# Substitutions in an antibody Fv against pea TIC22

The target was chloroplastic protein TIC 22 (TIC22) from Pisum sativum.

Target sequence: ATLTPNHVAKSLAGTSVYTVSNSDNEFVLMSDAEGAKSIGLLCFRQEDAEAFLAQVRSRKKEFRGGAKVVPITLDQVYMLKVEGIAFRFLPDPVQIKNALELRAANRGSFDGVPVFQSDLLVVKKKNKRYCPVYFSKEDLEYELSKVSRSSKGVGVSQHIMVGSFEDVLKKMELSEKSSGWEDLVFIPPGKKHSQHMQEVIA

Starting Fv, with its heavy (H:) and light (L:) chains each numbered sequentially: VH: EVQLVQSGAEVKKPGESLKISCKGSGYSFTKYWLGWVRQMPGKGLDWIGIIYPGDSDTRYSPSFQGQVTMSVDKSITTAYLQWNSLKASDTAMYYCARLPEYDFYGMDVWGQGTLVTVSS VL: DIQMTQSPSSLSASVGDRVTITCRASQGIGSWLAWYQQKPEKAPKSLIYAAYSLQSGVPSRFSGSGSGTDFTLTISSLQPEDFATYYCQQYKSYPYTFGQGTKLEIK

This is the structural model for those sequences.
């Protein structure tokens, strides 16, 4: 049996993204690049959602008084995706730069939302093992610095792997229980990450 | 296929009027803003403005406000850039380009350009 | 008006080189920056939107990064067809100003 949508959603709890809604709390949708379907834009940074709101207000008179930036958590986004709503993420540009630097220069571009993981970080909680996946490379590096005190210094950053959030979610959805993919937990960006991990470690 | 096809090159004298065109095809013309860009010989790109064919709403760069007029005829999916009295300094290549909904994708499709030459 | 300043104004490079072009906005524009390529006597071609996203059909050797005021376009391994002039454009606020351009020439 594959992982349930509720299991995947729970792994995403605590991470907020931002979008624009109308006065009826409906997402403002836009066409995808091909013009074939409607998608909701989800920004990892509030500043980017505010810029999107400005465009919405300048282009659609019906939104001038009612449209607003709203937060939504990734577990809620995931459940809406399961219900058939299409979304496009706009990642944090800092994390795009981090992702490009970790990939070999000959690859060029990075597609999707970066996520970061290290095989040096495994969190145990009451007979259960969790593999933390970070949206912020800086947060991962902070946790590695606490673990790597006993290791050779220069090699620590070489244990950071980068992937696409979208690819990781797809693999979780296709994976059976006991595959190891059920053990992922996504760590929200910022200093709440340290608190989040501390709670999981306990 | 989404295309923007512009009218042919123009040679004019100062003081003459001119209207150049940009015909859109392969997409819903009234659902996308259309922009105009000037490129003077040997120079960079200057943003003239954008027009929404659905209601003819316009936004002009301040340096072009009052210098040109953008318009559309949505029944033939065609946008226009018009001068009432050309100046030699209007000599340039003029491009149209499409802006998808809310500009998120930038100016994604460009016309081939119309060269306007104004000389005495 | 938001001023867009590109650096360098021109550069020479060889096929296979890694090339970086920068663009600075006079005030914050978030991620609302596009990059265009223009070959001689041709219309501009859209390369990148939203600071880092590739337009359809653009080779993956092109990448963009940055936010706020400082942005870069990188070509990871230069090909013969990449010799062109490159423009950035902010599209956060009217007027949607372009940078002055960066001409990339064969060394």
């Amino acid at each position: 049996a594959t992982l349930t949508p509720n299991h995947v959603a729970k792994s995403l709890a605590g991470t907020s993204v931002y979008t624009v809604s109308n006065s009826d709390n409906e997402f403002v949708l836009m066409s995808d690049a091909e013009g074939a379907k409607s998608i909701g834009l989800l920004c990892f940074r509030q500043e980017d959602a505010e810029a999107f709101l400005a465009q919405v207000r300048s282009r659609k008179k019906e939104f001038r008084g009612g449209a607003k930036v709203v937060p939504i958590t990734l577990d809620q986004v995931y459940m809406l995706k399961v219900e058939g709503i299409a979304f496009r993420f706009l990642p944090d540009p800092v994390q795009i730069k981090n992702a490009l630097e970790l990939r070999a220069a000959n690859r060029g571009s990075f597609d999707g939302v970066p996520v970061f993981q290290s095989d040096l970080l495994v969190v145990k909680k009451k007979n259960k093992r969790y593999c933390p996946v970070y949206f912020s490379k800086e947060d991962l590096e902070y946790e590695l610095s606490k673990v790597s005190r006993s290791s050779k210094g220069v090699g620590v950053s070489q244990h950071i792997m980068v992937g696409s959030f979208e690819d990781v979610l797809k693999k979780m959805e296709l994976s059976e229980k006991s595959s190891g993919w059920e053990d992922l937990v996504f760590i929200p960006p910022g200093k709440k990450h340290s608190q989040h991990m501390q709670e999981v470690i306990a | 296929e989404v295309q923007l096809v512009q009218s042919g090159a123009e040679v004019k004298k100062p003081g003459e009027s001119l209207k150049i065109s940009c015909k859109g095809s392969g997409y819903s013309f009234t659902k996308y803003w259309l922009g105009w860009v000037r490129q003077m010989p040997g120079k960079g790109l200057d943003w003239i403005g954008i027009i929404y064919p659905g209601d003819s709403d316009t936004r002009y760069s301040p340096s072009f406000q009052g210098q040109v007029t953008m318009s559309v005829d949505k029944s033939i999916t065609t946008a226009y850039l018009q001068w009432n009295s050309l100046k030699a300094s209007d000599t340039a290549m003029y491009y149209c380009a499409r802006l998808p909904e809310y500009d998120f994708y930038g100016m994604d499709v460009w016309g081939q350009g119309t060269l306007v030459t104004v000389s005495s | 008006d938001i001023q867009m300043t590109q650096s360098p104004s021109s550069l020479s490079a060889s096929v296979g080189d890694r090339v970086t072009i920068t663009c600075r906005a006079s005030q914050g524009i978030g991620s609302w920056l596009a990059w265009y390529q223009q070959k001689p006597e041709k219309a501009p071609k859209s390369l990148i939107y939203a600071a880092y996203s590739l337009q359809s059909g653009v080779p993956s050797r092109f990448s963009g990064s940055g936010s706020g005021t400082d942005f870069t376009l990188t070509i990871s391994s230069l090909q013969p067809e990449d010799f062109a002039t490159y423009y950035c454009q902010q599209y956060k606020s009217y007027p949607y100003t372009f940078g002055q351009g960066t001409k990339l020439e064969i060394k």

All structures and binding effects here were predicted by computation, and none was measured.

## Round 1

With H:R59->T, L:G28->S, L:S31->T and L:A50->Y, engagement with the target was predicted to be severely impaired. H:T59 lost arginine's hydrogen bond to the backbone of target S58 (target residues carry no prefix). L:T31 gave up serine's bonds to D48 and rested on P93, while L:Y50 bonded to D48 and packed against L90. L:S28 made no lasting contact. No single substitution could be blamed, and the starting design remained the incumbent.

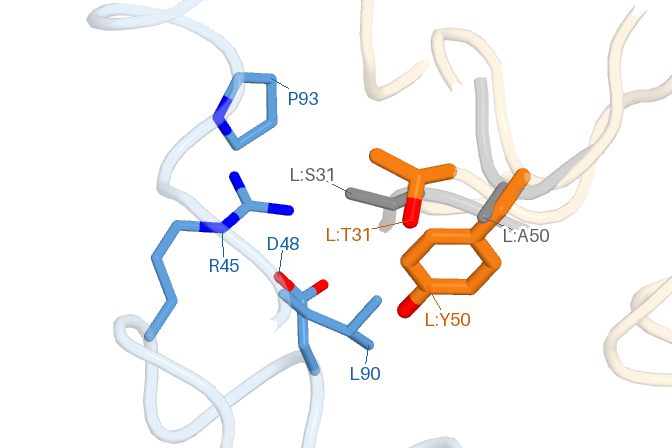
L:S31->T and L:A50->Y near R45, D48, L90 and P93, with old side chains gray, new ones orange and target residues blue. Here and below, any dashes link polar atoms that lie close in one sampled model; the discussion ignores those that don't recur across predictions.

## Round 2

For the variant with H:Y102->F, L:S31->T, L:A50->Y and L:K92->N, predicted affinity fell sharply. In the incumbent, H:Y102 sat against a hydrophobic patch formed by V28, M30, F52 and V56. The variant could not be placed reliably, so its contacts offered no explanation.

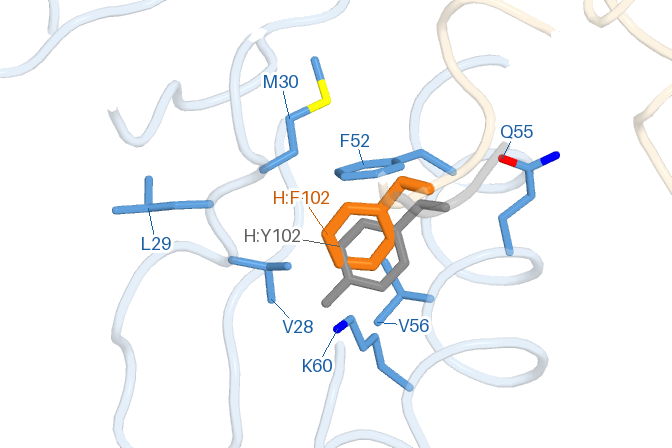
H:Y102->F with V28, M30, F52 and V56.

## Round 3

The computed verdict on H:G54->S, H:D57->E, H:Y102->F and L:S31->T was a loss. H:F102 kept the hydrophobic patch and added F63, H:E57 formed a salt bridge with R64, and H:S54 made no steady contact. However, L:T31 again traded D48 for P93, and H:E101 and H:Y105 lost contacts along target residues S31 to A33. These losses may have outweighed the gains.

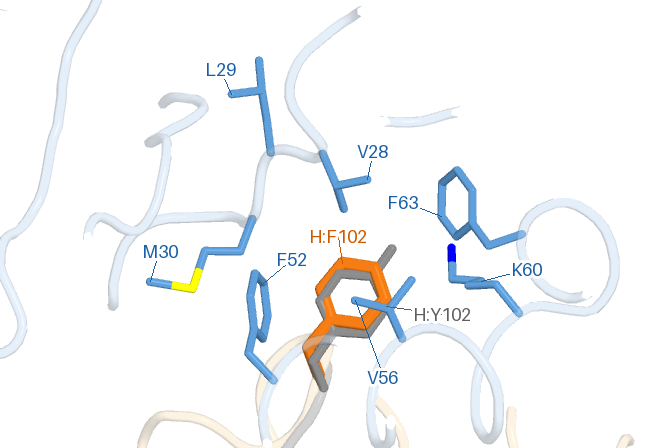
H:Y102->F with V28, M30, F52, V56 and F63.

## Round 4

In the variant with H:R59->T, H:Y102->F and L:A50->Y, modelled recognition improved, and it became the incumbent. Where alanine had only grazed L90, L:Y50 packed against it and hydrogen-bonded to D48, which L:S31 released. H:F102 reached F63. H:T59 gave up the S58 bond but removed a positive charge near R64.

Better packing and less repulsion plausibly helped, although each substitution had also appeared in a losing combination. All of those had included L:S31->T, which was absent here.

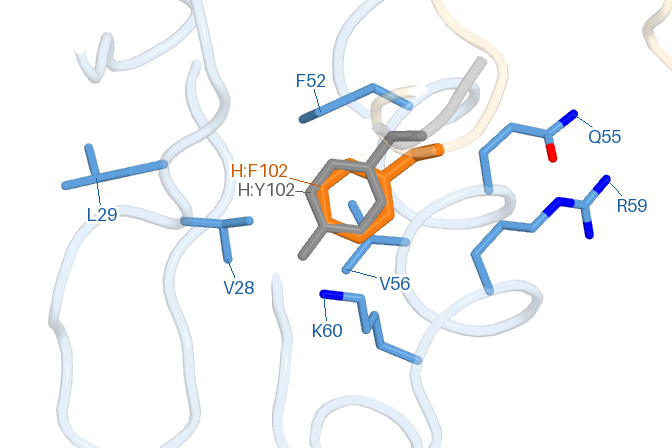
H:Y102->F with V28, F52, Q55, V56 and K60.

## Round 5

Under H:P100->R, H:F102->Y and L:K92->N, predicted affinity moved steeply downward. Unlike proline, H:R100 reached the target, bonding to the backbone of D32 and A33. H:Y102 regained M30 but lost Q55 and F63, and L:N92 lost lysine's glancing contact with Q55. The new hydrogen bonds evidently did not offset whatever the combination cost.

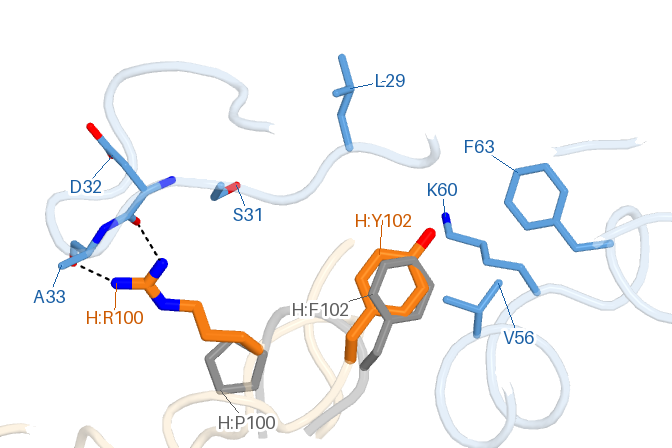
H:F102->Y and H:P100->R with D32, A33, V56 and F63.

## Round 6

Swapped into the incumbent, H:P100->R and L:K92->N impaired predicted binding. Arginine again bonded to the target's S31 to A33 loop, while H:F102 lost F63 and H:F104 lost L41, suggesting that it shifted its aromatic neighbours. The drop was milder than in round 5, which differed only by tyrosine at H:102, so phenylalanine appeared preferable in this background.

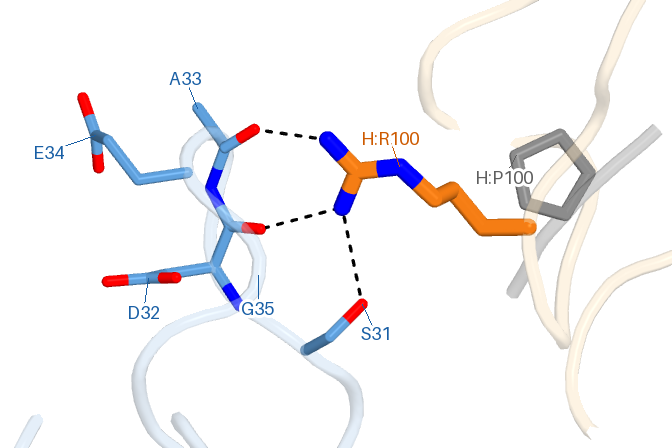
H:P100->R beside target residues S31 to G35.

## Round 7

With L:Y96->Q alone, the binder was expected to engage the target less well. Tyrosine had hydrogen-bonded to target R59 in the incumbent, whereas glutamine scarcely reached it. Contacts also shifted around H:E101 and H:F102, but the simplest reading was that the long, rigid ring held a polar group where glutamine could not.

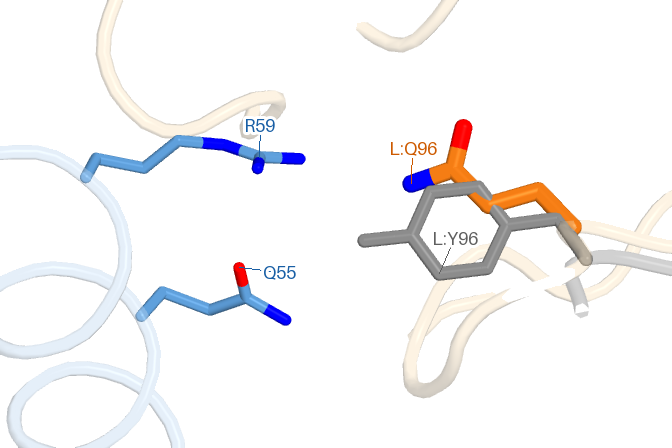
L:Y96->Q with target Q55 and R59.

## Round 8

For H:P100->S with L:K92->N, computed affinity rose slightly, and both were carried forward. H:S100 made no steady contact, and L:N92 only brushed Q55, as lysine had. Nearby, H:E101 gained a salt bridge with K60 and H:F102 regained M30. This variant differed from round 6 only at H:100, so serine outperformed arginine, perhaps by letting its neighbours settle against the target.

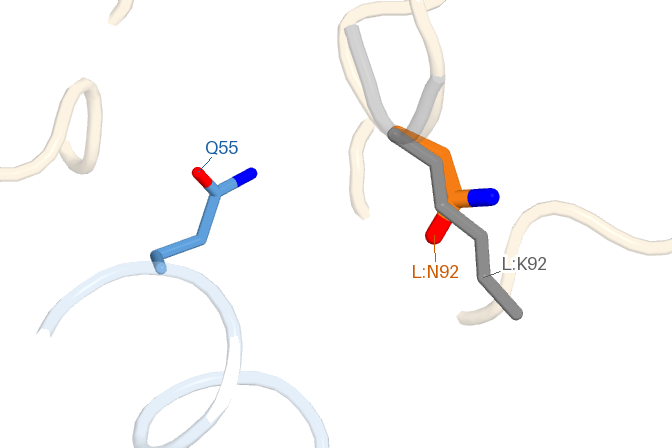
L:K92->N beside Q55.

## Round 9

The prediction for H:F102->Y with L:S56->K was essentially no change, and the incumbent stayed. Tyrosine held the hydrophobic patch, exchanging F63 for Q55. L:K56 lay against E34 in place of serine's hydrogen bond, forming no salt bridge despite the opposite charges. Either both substitutions were nearly neutral or their effects cancelled.

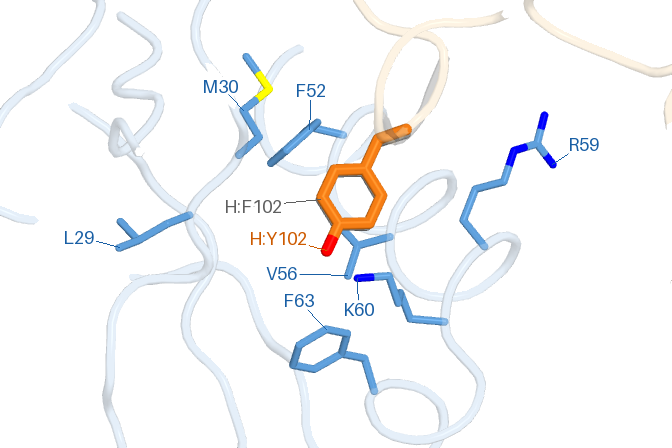
H:F102->Y with M30, F52, V56 and F63.

## Round 10

In the variant with H:Y52->L, H:F102->W, H:D103->Q, H:Y105->H and L:L54->H, modelled recognition was far poorer than in the incumbent. The Fv adopted a different pose, with H:W102 against L121, V122 and C131, and H:Q103 bonded to Q117. The original hydrophobic packing, the H:D103 salt bridge to R59 and the backbone bonds of H:Y105 were all gone. Altering these anchors together probably spoiled the fit to the original site.

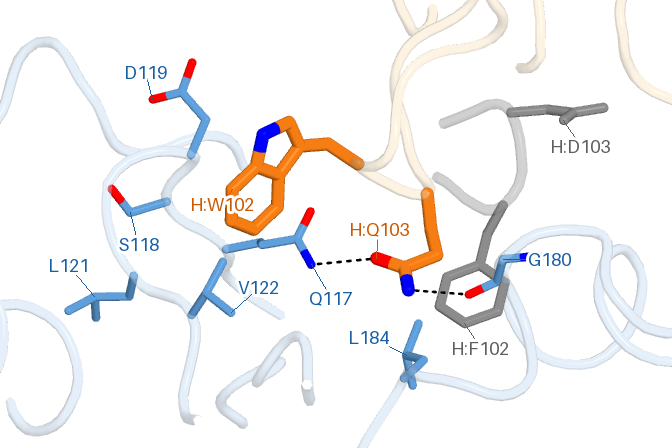
H:F102->W and H:D103->Q with Q117, L121, V122 and L184, the incumbent superposed on the variant's pose.

## Round 11

Under H:S100->H and H:F102->Y, predicted affinity hardly moved, and neither was kept. Histidine added bonds to the backbone of D32 and A33, while tyrosine lost V28 and F63 but gained Q55. H:D55 also lost a salt bridge with K61, and H:Y105 a bond to the target's S31 backbone. As with arginine, extra contacts from H:100 came with no net benefit.

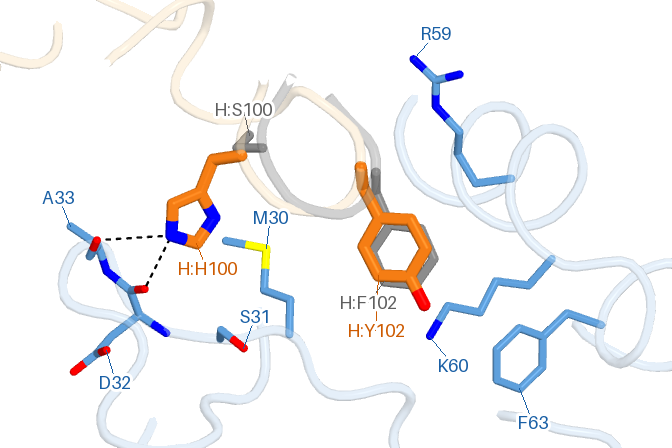
H:F102->Y and H:S100->H with M30, D32, A33 and F63.

## Round 12

Introduced together, H:S28->D, H:Y32->H, H:D57->E, L:S31->T and L:Y94->W slightly boosted predicted binding, giving a new incumbent. The contacts did not explain the gain. L:T31 settled on P93 and H:E57 skimmed K61 and R64, but H:D28 and H:H32 made no lasting contact, L:W94 lost tyrosine's hold on R59, and L:Y50 let go of D48. L:S31->T, common to the early losses, was therefore tolerable in this setting.

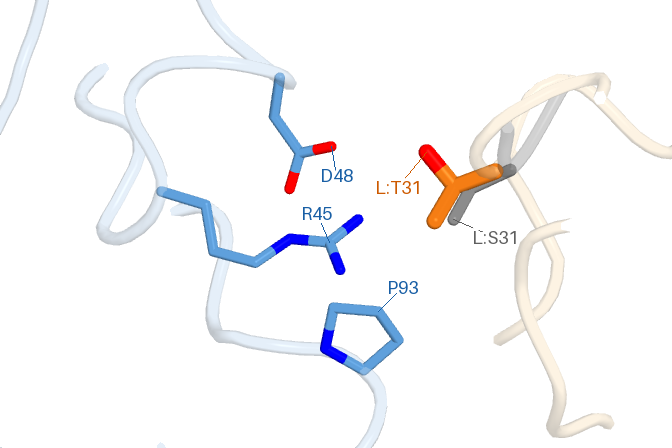
L:S31->T with R45, D48 and P93.

## Round 13

With H:E101->K alone, engagement was predicted to be greatly weakened. Glutamate had packed against M30, bonded to the target's S31 backbone and paired with K60. The variant gave no trustworthy pose, but reversing the charge would be expected to turn attraction to K60 into repulsion.

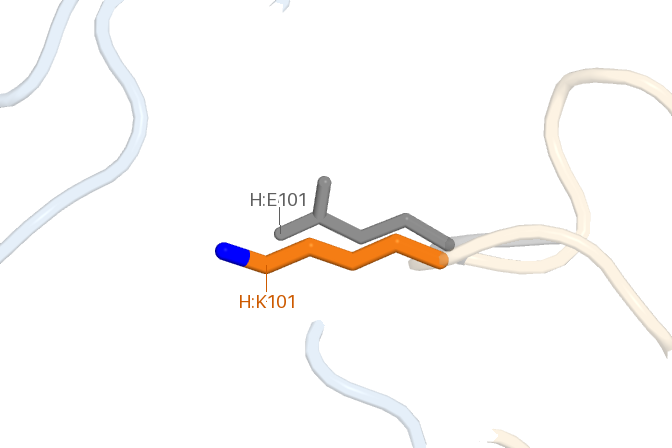
H:E101->K, with the incumbent superposed on the variant's pose.

## Round 14

For H:F102->H, H:D103->E and L:L54->Y, computed affinity fell far below the incumbent's. H:F102 had occupied the hydrophobic patch, H:D103 had paired with R59, and L:L54 had only grazed S109. Polar histidine may have suited the patch poorly, and the longer acid may have misaligned the salt bridge, but no reliable pose emerged to support either idea.

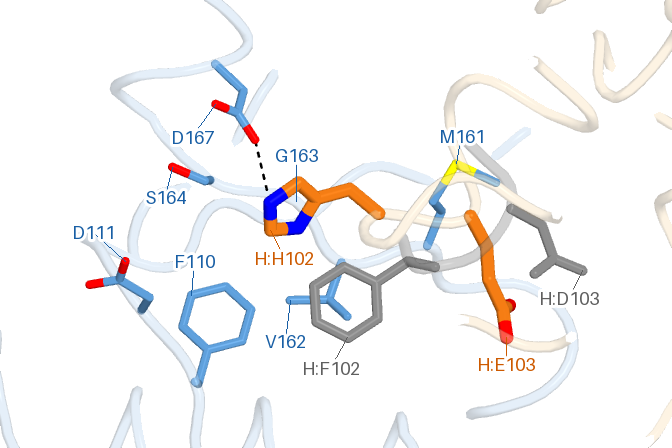
H:F102->H and H:D103->E with F110, D111, M161 and D167, the incumbent superposed on the variant's pose.

## The final design

The round 12 design was the best overall, with predicted binding far better than at the start. It combined the substitutions from rounds 4, 8 and 12.

Final Fv: VH: EVQLVQSGAEVKKPGESLKISCKGSGYDFTKHWLGWVRQMPGKGLDWIGIIYPGDSETTYSPSFQGQVTMSVDKSITTAYLQWNSLKASDTAMYYCARLSEFDFYGMDVWGQGTLVTVSS VL: DIQMTQSPSSLSASVGDRVTITCRASQGIGTWLAWYQQKPEKAPKSLIYYAYSLQSGVPSRFSGSGSGTDFTLTISSLQPEDFATYYCQQYNSWPYTFGQGTKLEIK

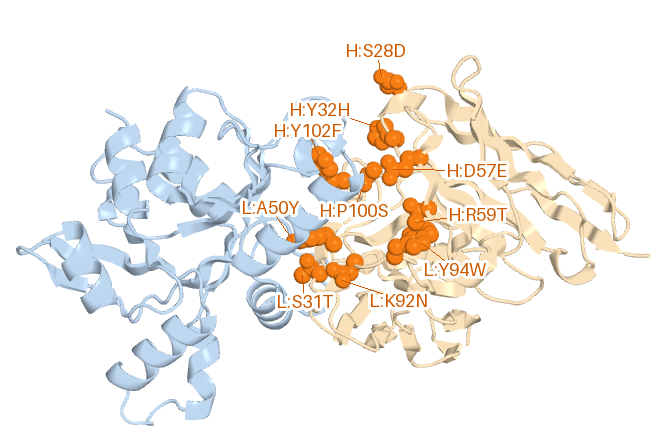
The final complex, with the target pale blue, the binder pale orange and side chains that differ from the start as orange spheres.

## What TIC22 wanted from a binder

The predictions favored a CDR-H3 that alternated acidic and aromatic side chains. H:E101 and H:D103 paired with target K60 and R59. H:F102 occupied the patch of V28, M30, F52, V56 and F63, where tyrosine was sometimes tolerated. H:F104 covered L41 and L90, and H:Y105 bonded to the target backbone at S31 and A33. At H:100, a small serine sufficed.

On the light chain, the favored design set aromatic rings against the target: L:W32 on A51 and F52, L:Y50 on L90, and L:Y52 on P91, P93 and I96. L:Y49 and L:S53 hydrogen-bonded to R88, and L:Y96 to R59, though most of these positions were never varied.

The clearest things to avoid, each tested alone, were lysine at H:101 and glutamine at L:96. The predictions also disfavored arginine at H:100, and combinations that put tryptophan or histidine at H:102 while replacing H:D103.